The target was a group-specific protein from Bacillus, with this sequence: MNFILHGSKHTVLASVFDSFQGREKEFNWLITDMEIVAQQEEKLIRDYPKMSHPIVWIAGEDLSNLVKKYNPQFIWGVLSAFDKSINIDINNLLVEPYANGNEGLWVPSPNIQHPQAKIEIVCWDSSLMLLLSNDINIDDKFRNYFKEARDLNAYNSEF

Its binding site combined exposed strand residues, neighbouring loops and a helical tryptophan, placing acidic side chains beside hydrophobic patches. All structures and binding effects described here were predicted by computation, and none was measured.

The starting design was an 88-residue minibinder: MKTQKEFLEELLDALIELLEKLLEGEISGEEYRKKYRKLRKKDMKYIEKHRDDEDFEEGLALPPMPRGGSNMSKEEIRELIEKLRKKR

The predicted pose of the binder on its target:
């Protein structure tokens, strides 16, 4: 199920991961098209050196912890979740997910960009986030936590 | 000391000027995207610093990039400029 959630506070992702109730830790994450701001950015990079690179492959446990500890604001970013059994080679990506300029996010039924990903989180210009998900448990948790979240397919069909 | 509204108005003015230069061909799309990114970072740094202030208003921020992102047509640029002038 696909969702849109407005507000700059929702591209910080701390509350989004709270809504997942720890399920983000069950995946490995590919982060692409990333641009962040954090008050303790130097310490964030010291603790998580991978975050200094333009493409990041990171365990869900580490991602969950860095979001909670450093509360980074994602101006842009596409975070794609993969089962732990899947190993992504960031030097040979078949698909590089992106947000800025991607008209495919705004069609009536957008798809998760990476064919092996189960979940895609899009942070759009620090103003809203999209959740594209093939995990019904995540869908139920997210919808129950964020009553203001809208169905993205319906939202896109209105324009 | 600038109010949140005064800060936003400065950002809107800077963004409108940047869009006008893009529309008239005075800067490239790449130059636009680089300078826009700096404005967005300024907006976000302000919001991160002040979001817990008693008088902070969530809606007083730069509006989101249109769905086409940084690859706007001239007509989309004109429409965005008009929208920003109304918000100012």
């Amino acid at each position: 199920m696909n969702f849109i959630l407005h507000g700059s506070k929702h591209t910080v992702l701390a509350s989004v991961f709270d809504s997942f109730q720890g399920r983000e830790k069950e995946f490995n994450w590919l982060i692409t098209d990333m641009e962040i701001v954090a008050q303790q950015e130097e310490k964030l990079i010291r603790d998580y050196p991978k975050m200094s690179h333009p493409i990041v492959w990171i365990a869900g446990e580490d991602l969950s912890n860095l979001v909670k500890k450093y509360n980074p604001q994602f101006i842009w970013g596409v975070l794609s979740a993969f089962d732990k059994s899947i190993n992504i080679d960031i030097n040979n990506l078949l698909v590089e997910p992106y947000a800025n300029g991607n008209e495919g996010l705004w069609v009536p039924s957008p798809n998760i960009q990476h064919p092996q990903a189960k979940i895609e989180i899009v942070c759009w210009d620090s103003s809203l986030m999209l959740l594209l998900s093939n995990d019904i448990n995540i869908d139920d948790k997210f919808r129950n936590y964020f009553k203001e979240a809208r169905d993205l397919n319906a939202y896109n069909s209105e324009f | 000391m600038k109010t949140q509204k005064e800060f936003l108005e400065e950002l809107l003015d800077a963004l409108i000027e940047l869009l006008e230069k893009l529309l008239e061909g005075e800067i490239s799309g790449e130059e636009y995207r680089k300078k826009y990114r700096k404005l967005r970072k300024k907006d976000m740094k302000y919001i991160e610093k002040h979001r817990d202030d008693e008088d902070f208003e969530e809606g007083l921020a730069l509006p989101p990039m249109p769905r086409g992102g940084s690859n706007m047509s001239k007509e989309e640029i004109r429409e965005l400029i008009e929208k920003l002038r109304k918000k100012r």

On the binder's second helix, Tyr36 and Arg40 engaged target Asp125, Arg37 and Lys41 formed salt bridges with target Glu35, and Met44 and Lys45 added packing. In the following loop, Pro64, Met65 and Arg67 lay against target Ser127, Trp76 and Trp106, respectively. Each step made one substitution in the baseline, the best design up to that point.

Step 1 changed Pro64 to His in the binder loop, and predicted affinity decreased sharply. The proline had rested against target Ser127, whereas the variant could not be placed reliably on the target. Its contacts were therefore unknown, but proline's compact, rigid ring may have been needed to shape the loop. Pro64 was retained.

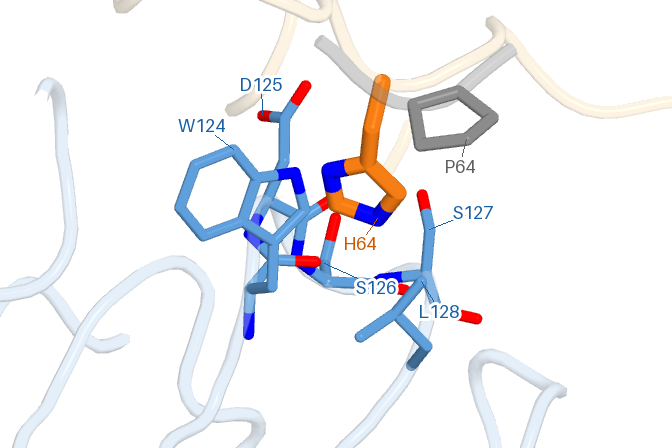
Pro64 to His, overlaid on the earlier design's pose near target Ser127, with the old side chain gray, the new one orange and target residues blue. The close-ups each come from a single predicted structure, whose polar contacts are dashed; only those that persist from model to model count as bonds in the text.

In step 2, Glu48 to Val in the second helix increased predicted affinity. The glutamate had only grazed target Gln39 and Gln73. Valine packed against target Val37, Ala38 and Gln39 and made a backbone hydrogen bond to Gln39, suggesting that a small hydrophobic side chain suited this patch better than a flexible acid. Elsewhere, binder Arg37 gained a salt bridge to target Asp33, and the binder loop gained packing on target Asn100 and Tyr155 while losing a backbone hydrogen bond to Asn100. This variant became the baseline.

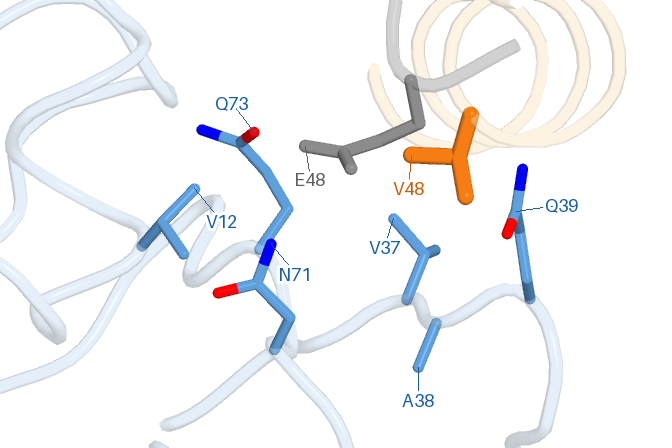
Glu48 to Val, with target Val37, Ala38, Gln39 and Gln73.

Step 3, Asn71 to Glu in the binder loop, left predicted affinity essentially unchanged. A hydrogen bond to target Glu103 gave way to two negative charges in close proximity, and the loop lost contacts with target Asn100 and Trp106. Gains elsewhere may have compensated, as binder Arg33 reached target Gly101 and binder Lys41 paired with target Glu35. The substitution was not kept.

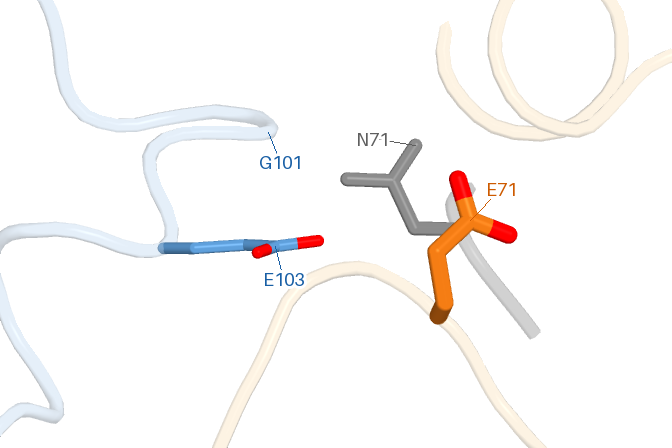
Asn71 to Glu, with target Gly101 and Glu103.

Tyr36 to Glu, in the second helix, was predicted to diminish binding greatly in step 4. Tyrosine had both packed against target Asp125 and hydrogen-bonded to it, while glutamate merely brushed target Asn100. Binder Arg40 and Met65 also lost some packing. Removing the ring and its hydroxyl donor, and bringing an acid toward an acidic site, probably both contributed. The baseline kept Tyr36.

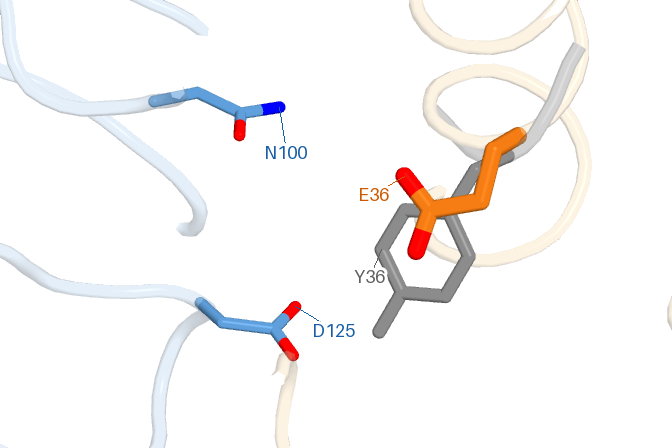
Tyr36 to Glu, with target Asn100 and Asp125.

Step 5 changed Lys49 to Ser in the same helix, with no appreciable effect on predicted affinity. Both residues made only marginal contact with target Gln39, so there was apparently little to lose by shortening the side chain. The baseline stood.

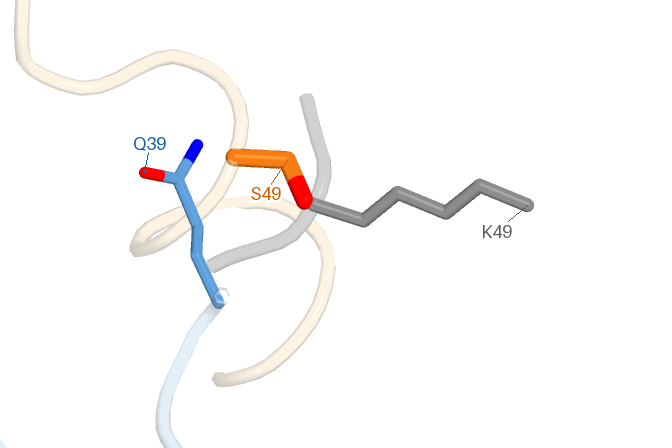
Lys49 to Ser, with target Gln39.

With Asp52 to Glu in step 6, predicted affinity stayed about level. This loop residue went from skimming target Gln39 to having no persistent contact, consistent with a peripheral position. Binder Val48 picked up packing against target Gln73 without evident benefit, and the substitution was set aside.

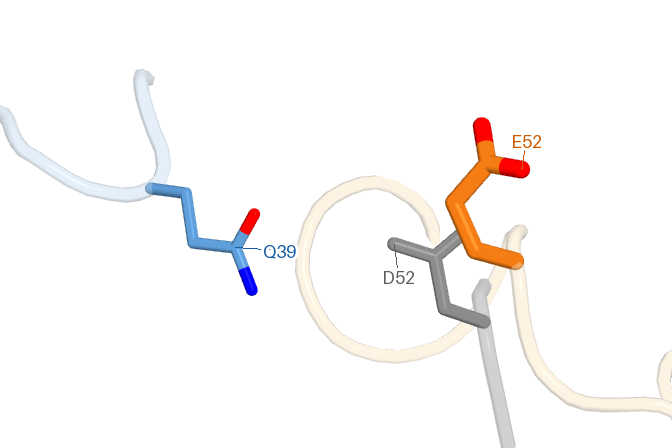
Asp52 to Glu, with target Gln39.

Step 7 took Met44 to Tyr in the second helix and was predicted to leave binding much as it was. Both side chains lay against target Gln73, Ile75 and Ser126, suggesting that this surface accepted either a flexible or an aromatic group of sufficient size. Met44 remained.

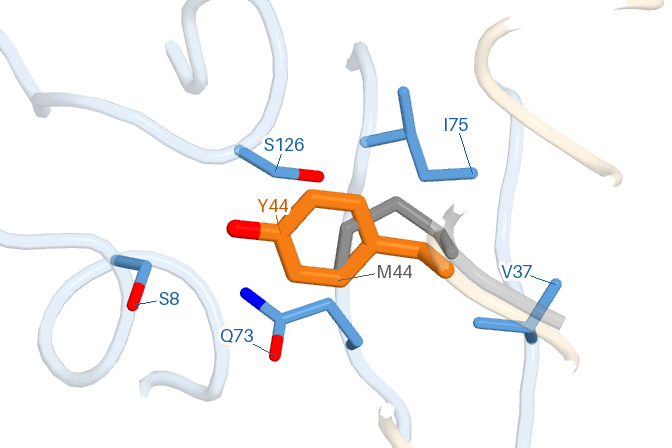
Met44 to Tyr, with target Gln73, Ile75 and Ser126.

Lys45 to Ile, at the next helical position, made little difference to predicted affinity in step 8. Isoleucine covered target Val37 as lysine had, presumably because the hydrocarbon portion of lysine already supplied that packing. It was not carried forward.

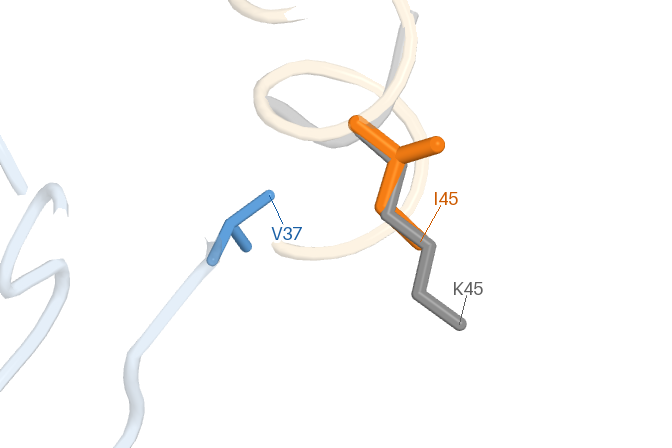
Lys45 to Ile, with target Val37.

In step 9, Pro66 to Met in the binder loop was predicted to boost binding. Neither residue did more than graze target Trp124. Binder Arg33 gained packing on target Gly101 and binder Lys41 a salt bridge to target Glu35, while the loop lost contacts with target Asn100 and Trp106. The same shifts had brought no gain in step 3, so the contacts did not explain the result. Met66 joined Val48 in the baseline.

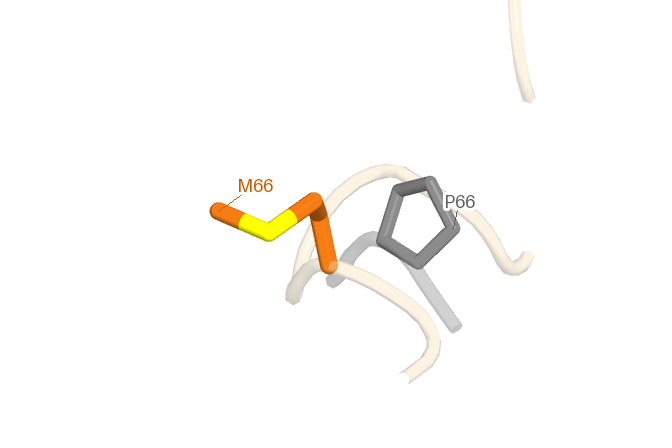
Pro66 to Met, with no target residue near enough to be drawn.

Step 10 changed Arg40 to Val in the second helix, producing a large decrease in predicted affinity. Valine still touched target Ile75 but lost arginine's salt bridge and packing with target Asp125, and binder Met65 lost its packing on target Trp124. Hydrophobic contact alone seemed insufficient where a long, positively charged side chain had reached the aspartate. Arg40 was retained.

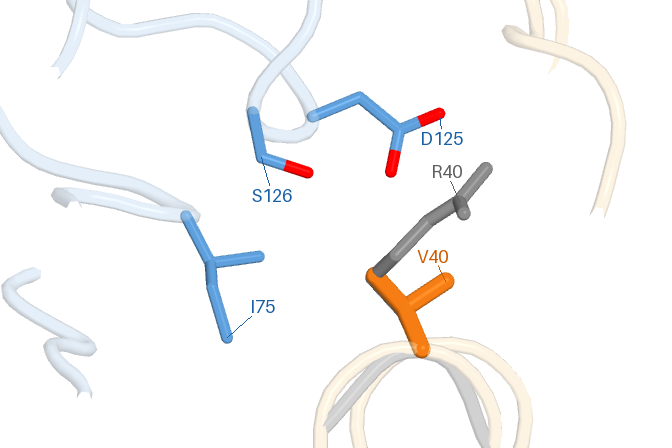
Arg40 to Val, with target Ile75, Asp125 and Ser126.

After Leu62 to Phe in step 11, predicted affinity decreased. Neither loop residue contacted the target consistently, so any effect of the bulkier ring was probably indirect. Binder Arg37 lost a hydrogen bond to the backbone of target Asp33, and binder Arg40 traded packing on target Ile75 for hydrogen bonds to target Ser126 and the Asp125 backbone. These mixed changes offered no clear explanation, and Leu62 stayed.

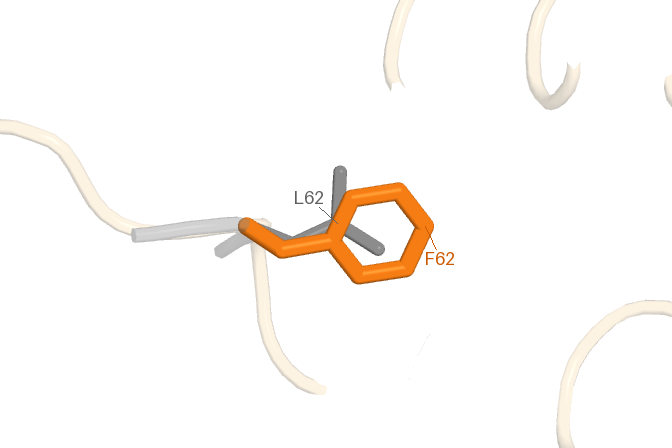
Leu62 to Phe, with no target residue close enough to show.

Step 12, Arg67 to Pro in the binder loop, increased predicted affinity. Proline kept the contact with target Trp106 and gave up one with target Phe159. Its ring may have fitted well against the tryptophan while stiffening the loop. Binder Arg40 made the same trade as in step 11, so its new hydrogen bonds were unlikely to be the whole explanation. Pro67 entered the baseline.

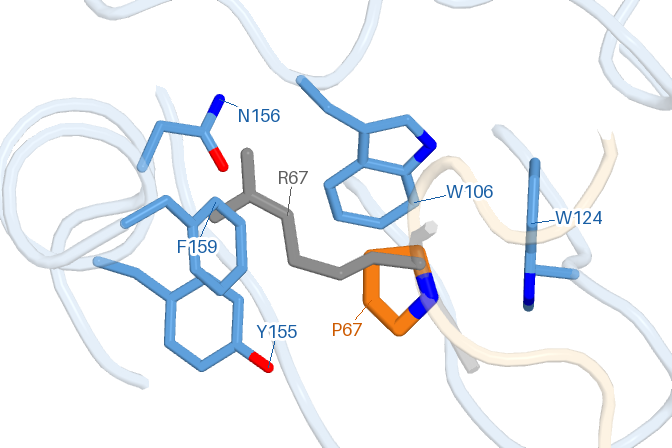
Arg67 to Pro, with target Trp106, Trp124, Tyr155 and Phe159.

For Lys45 to Arg in step 13, predicted affinity was about the same. Arginine preserved the helix's contact with target Val37 and added a salt bridge to target Glu41. Such pairs often contribute little when exposed to water, which may have applied here. The baseline kept Lys45.

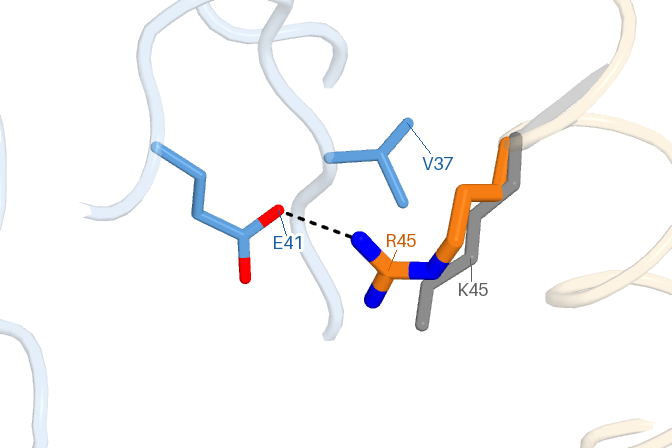
Lys45 to Arg, with target Val37 and Glu41.

Step 14 returned Met66 to Pro, and predicted affinity held steady. Contact with target Trp124 remained marginal, while binder Pro67 gained packing on target Tyr155. Methionine's earlier advantage thus appeared to depend on context, since it was no longer evident with proline at position 67. Met66 stayed in the baseline.

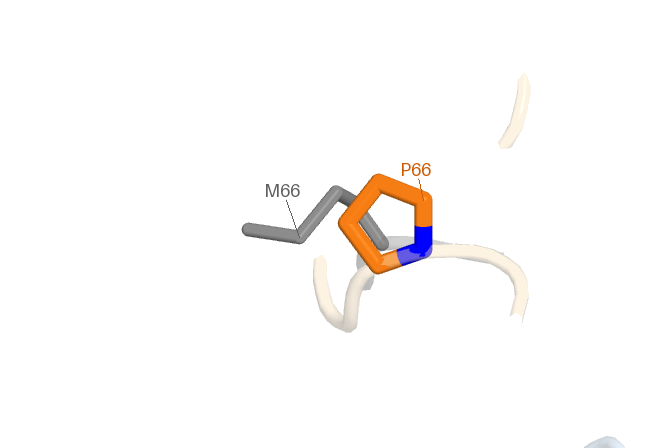
Met66 to Pro, with no target residue within drawing range.

In step 15, Pro67 to Leu was predicted to diminish binding severely. Leucine reached target Trp124 and Tyr155 as well as Trp106, while binder Arg40 lost its hydrogen bonds to target Ser126 and the Asp125 backbone and settled back against target Ile75. Proline had now outperformed both arginine and leucine, suggesting that loop geometry mattered more here than wider hydrophobic contact. The substitution was discarded.

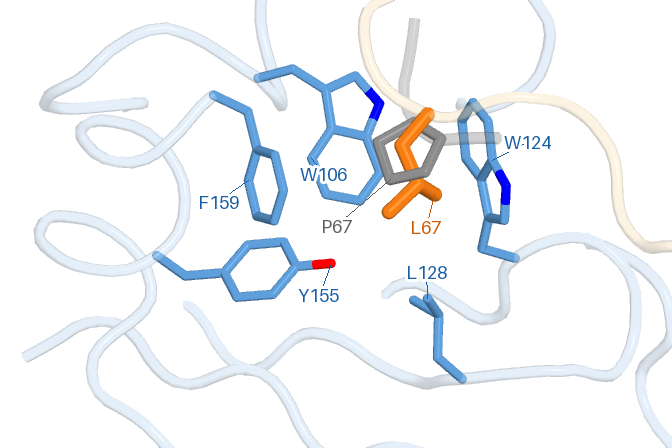
Pro67 to Leu, with target Trp106, Trp124 and Tyr155.

The best design overall came from step 12 and carried Glu48 to Val, Pro66 to Met and Arg67 to Pro. Its predicted affinity was far higher than that of the starting design, and its interface was modelled with confidence. Its sequence was: MKTQKEFLEELLDALIELLEKLLEGEISGEEYRKKYRKLRKKDMKYIVKHRDDEDFEEGLALPPMMPGGSNMSKEEIRELIEKLRKKR

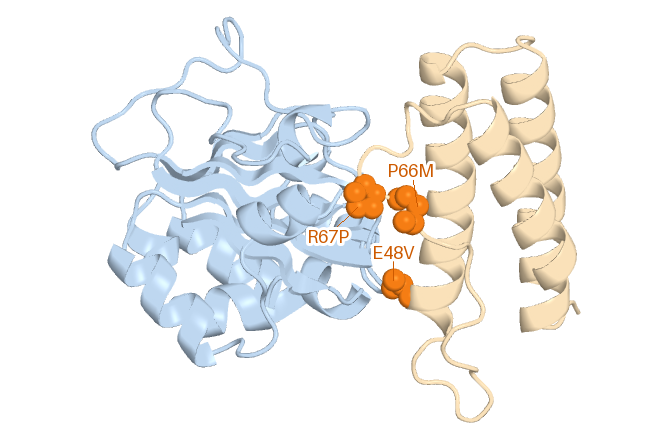
The final complex, with the target pale blue, the binder pale orange and the side chains that differed from the start as orange spheres.

Taken together, the predictions favored a binder that met target Asp125 with an aromatic hydrogen-bond donor at position 36 and a long, basic side chain at position 40. They also favored a small hydrophobic residue at position 48, beside target Val37, Ala38 and Gln39, and prolines at positions 64 and 67, against target Ser127 and Trp106. Binder Arg37 and Lys41 paired with the target's acidic Asp33 and Glu35 patch, and binder Met65 lay against target Trp76 and Trp124, although these binder positions were never varied. Binder positions 44, 45, 49, 52 and 71 tolerated the substitutions tried, and methionine at 66 helped only before Pro67 was present. The predictions argued against an acid at 36, a short hydrophobic residue at 40, a bulkier ring at 62, and replacing Pro64 or Pro67, even with a side chain that touched more of the target.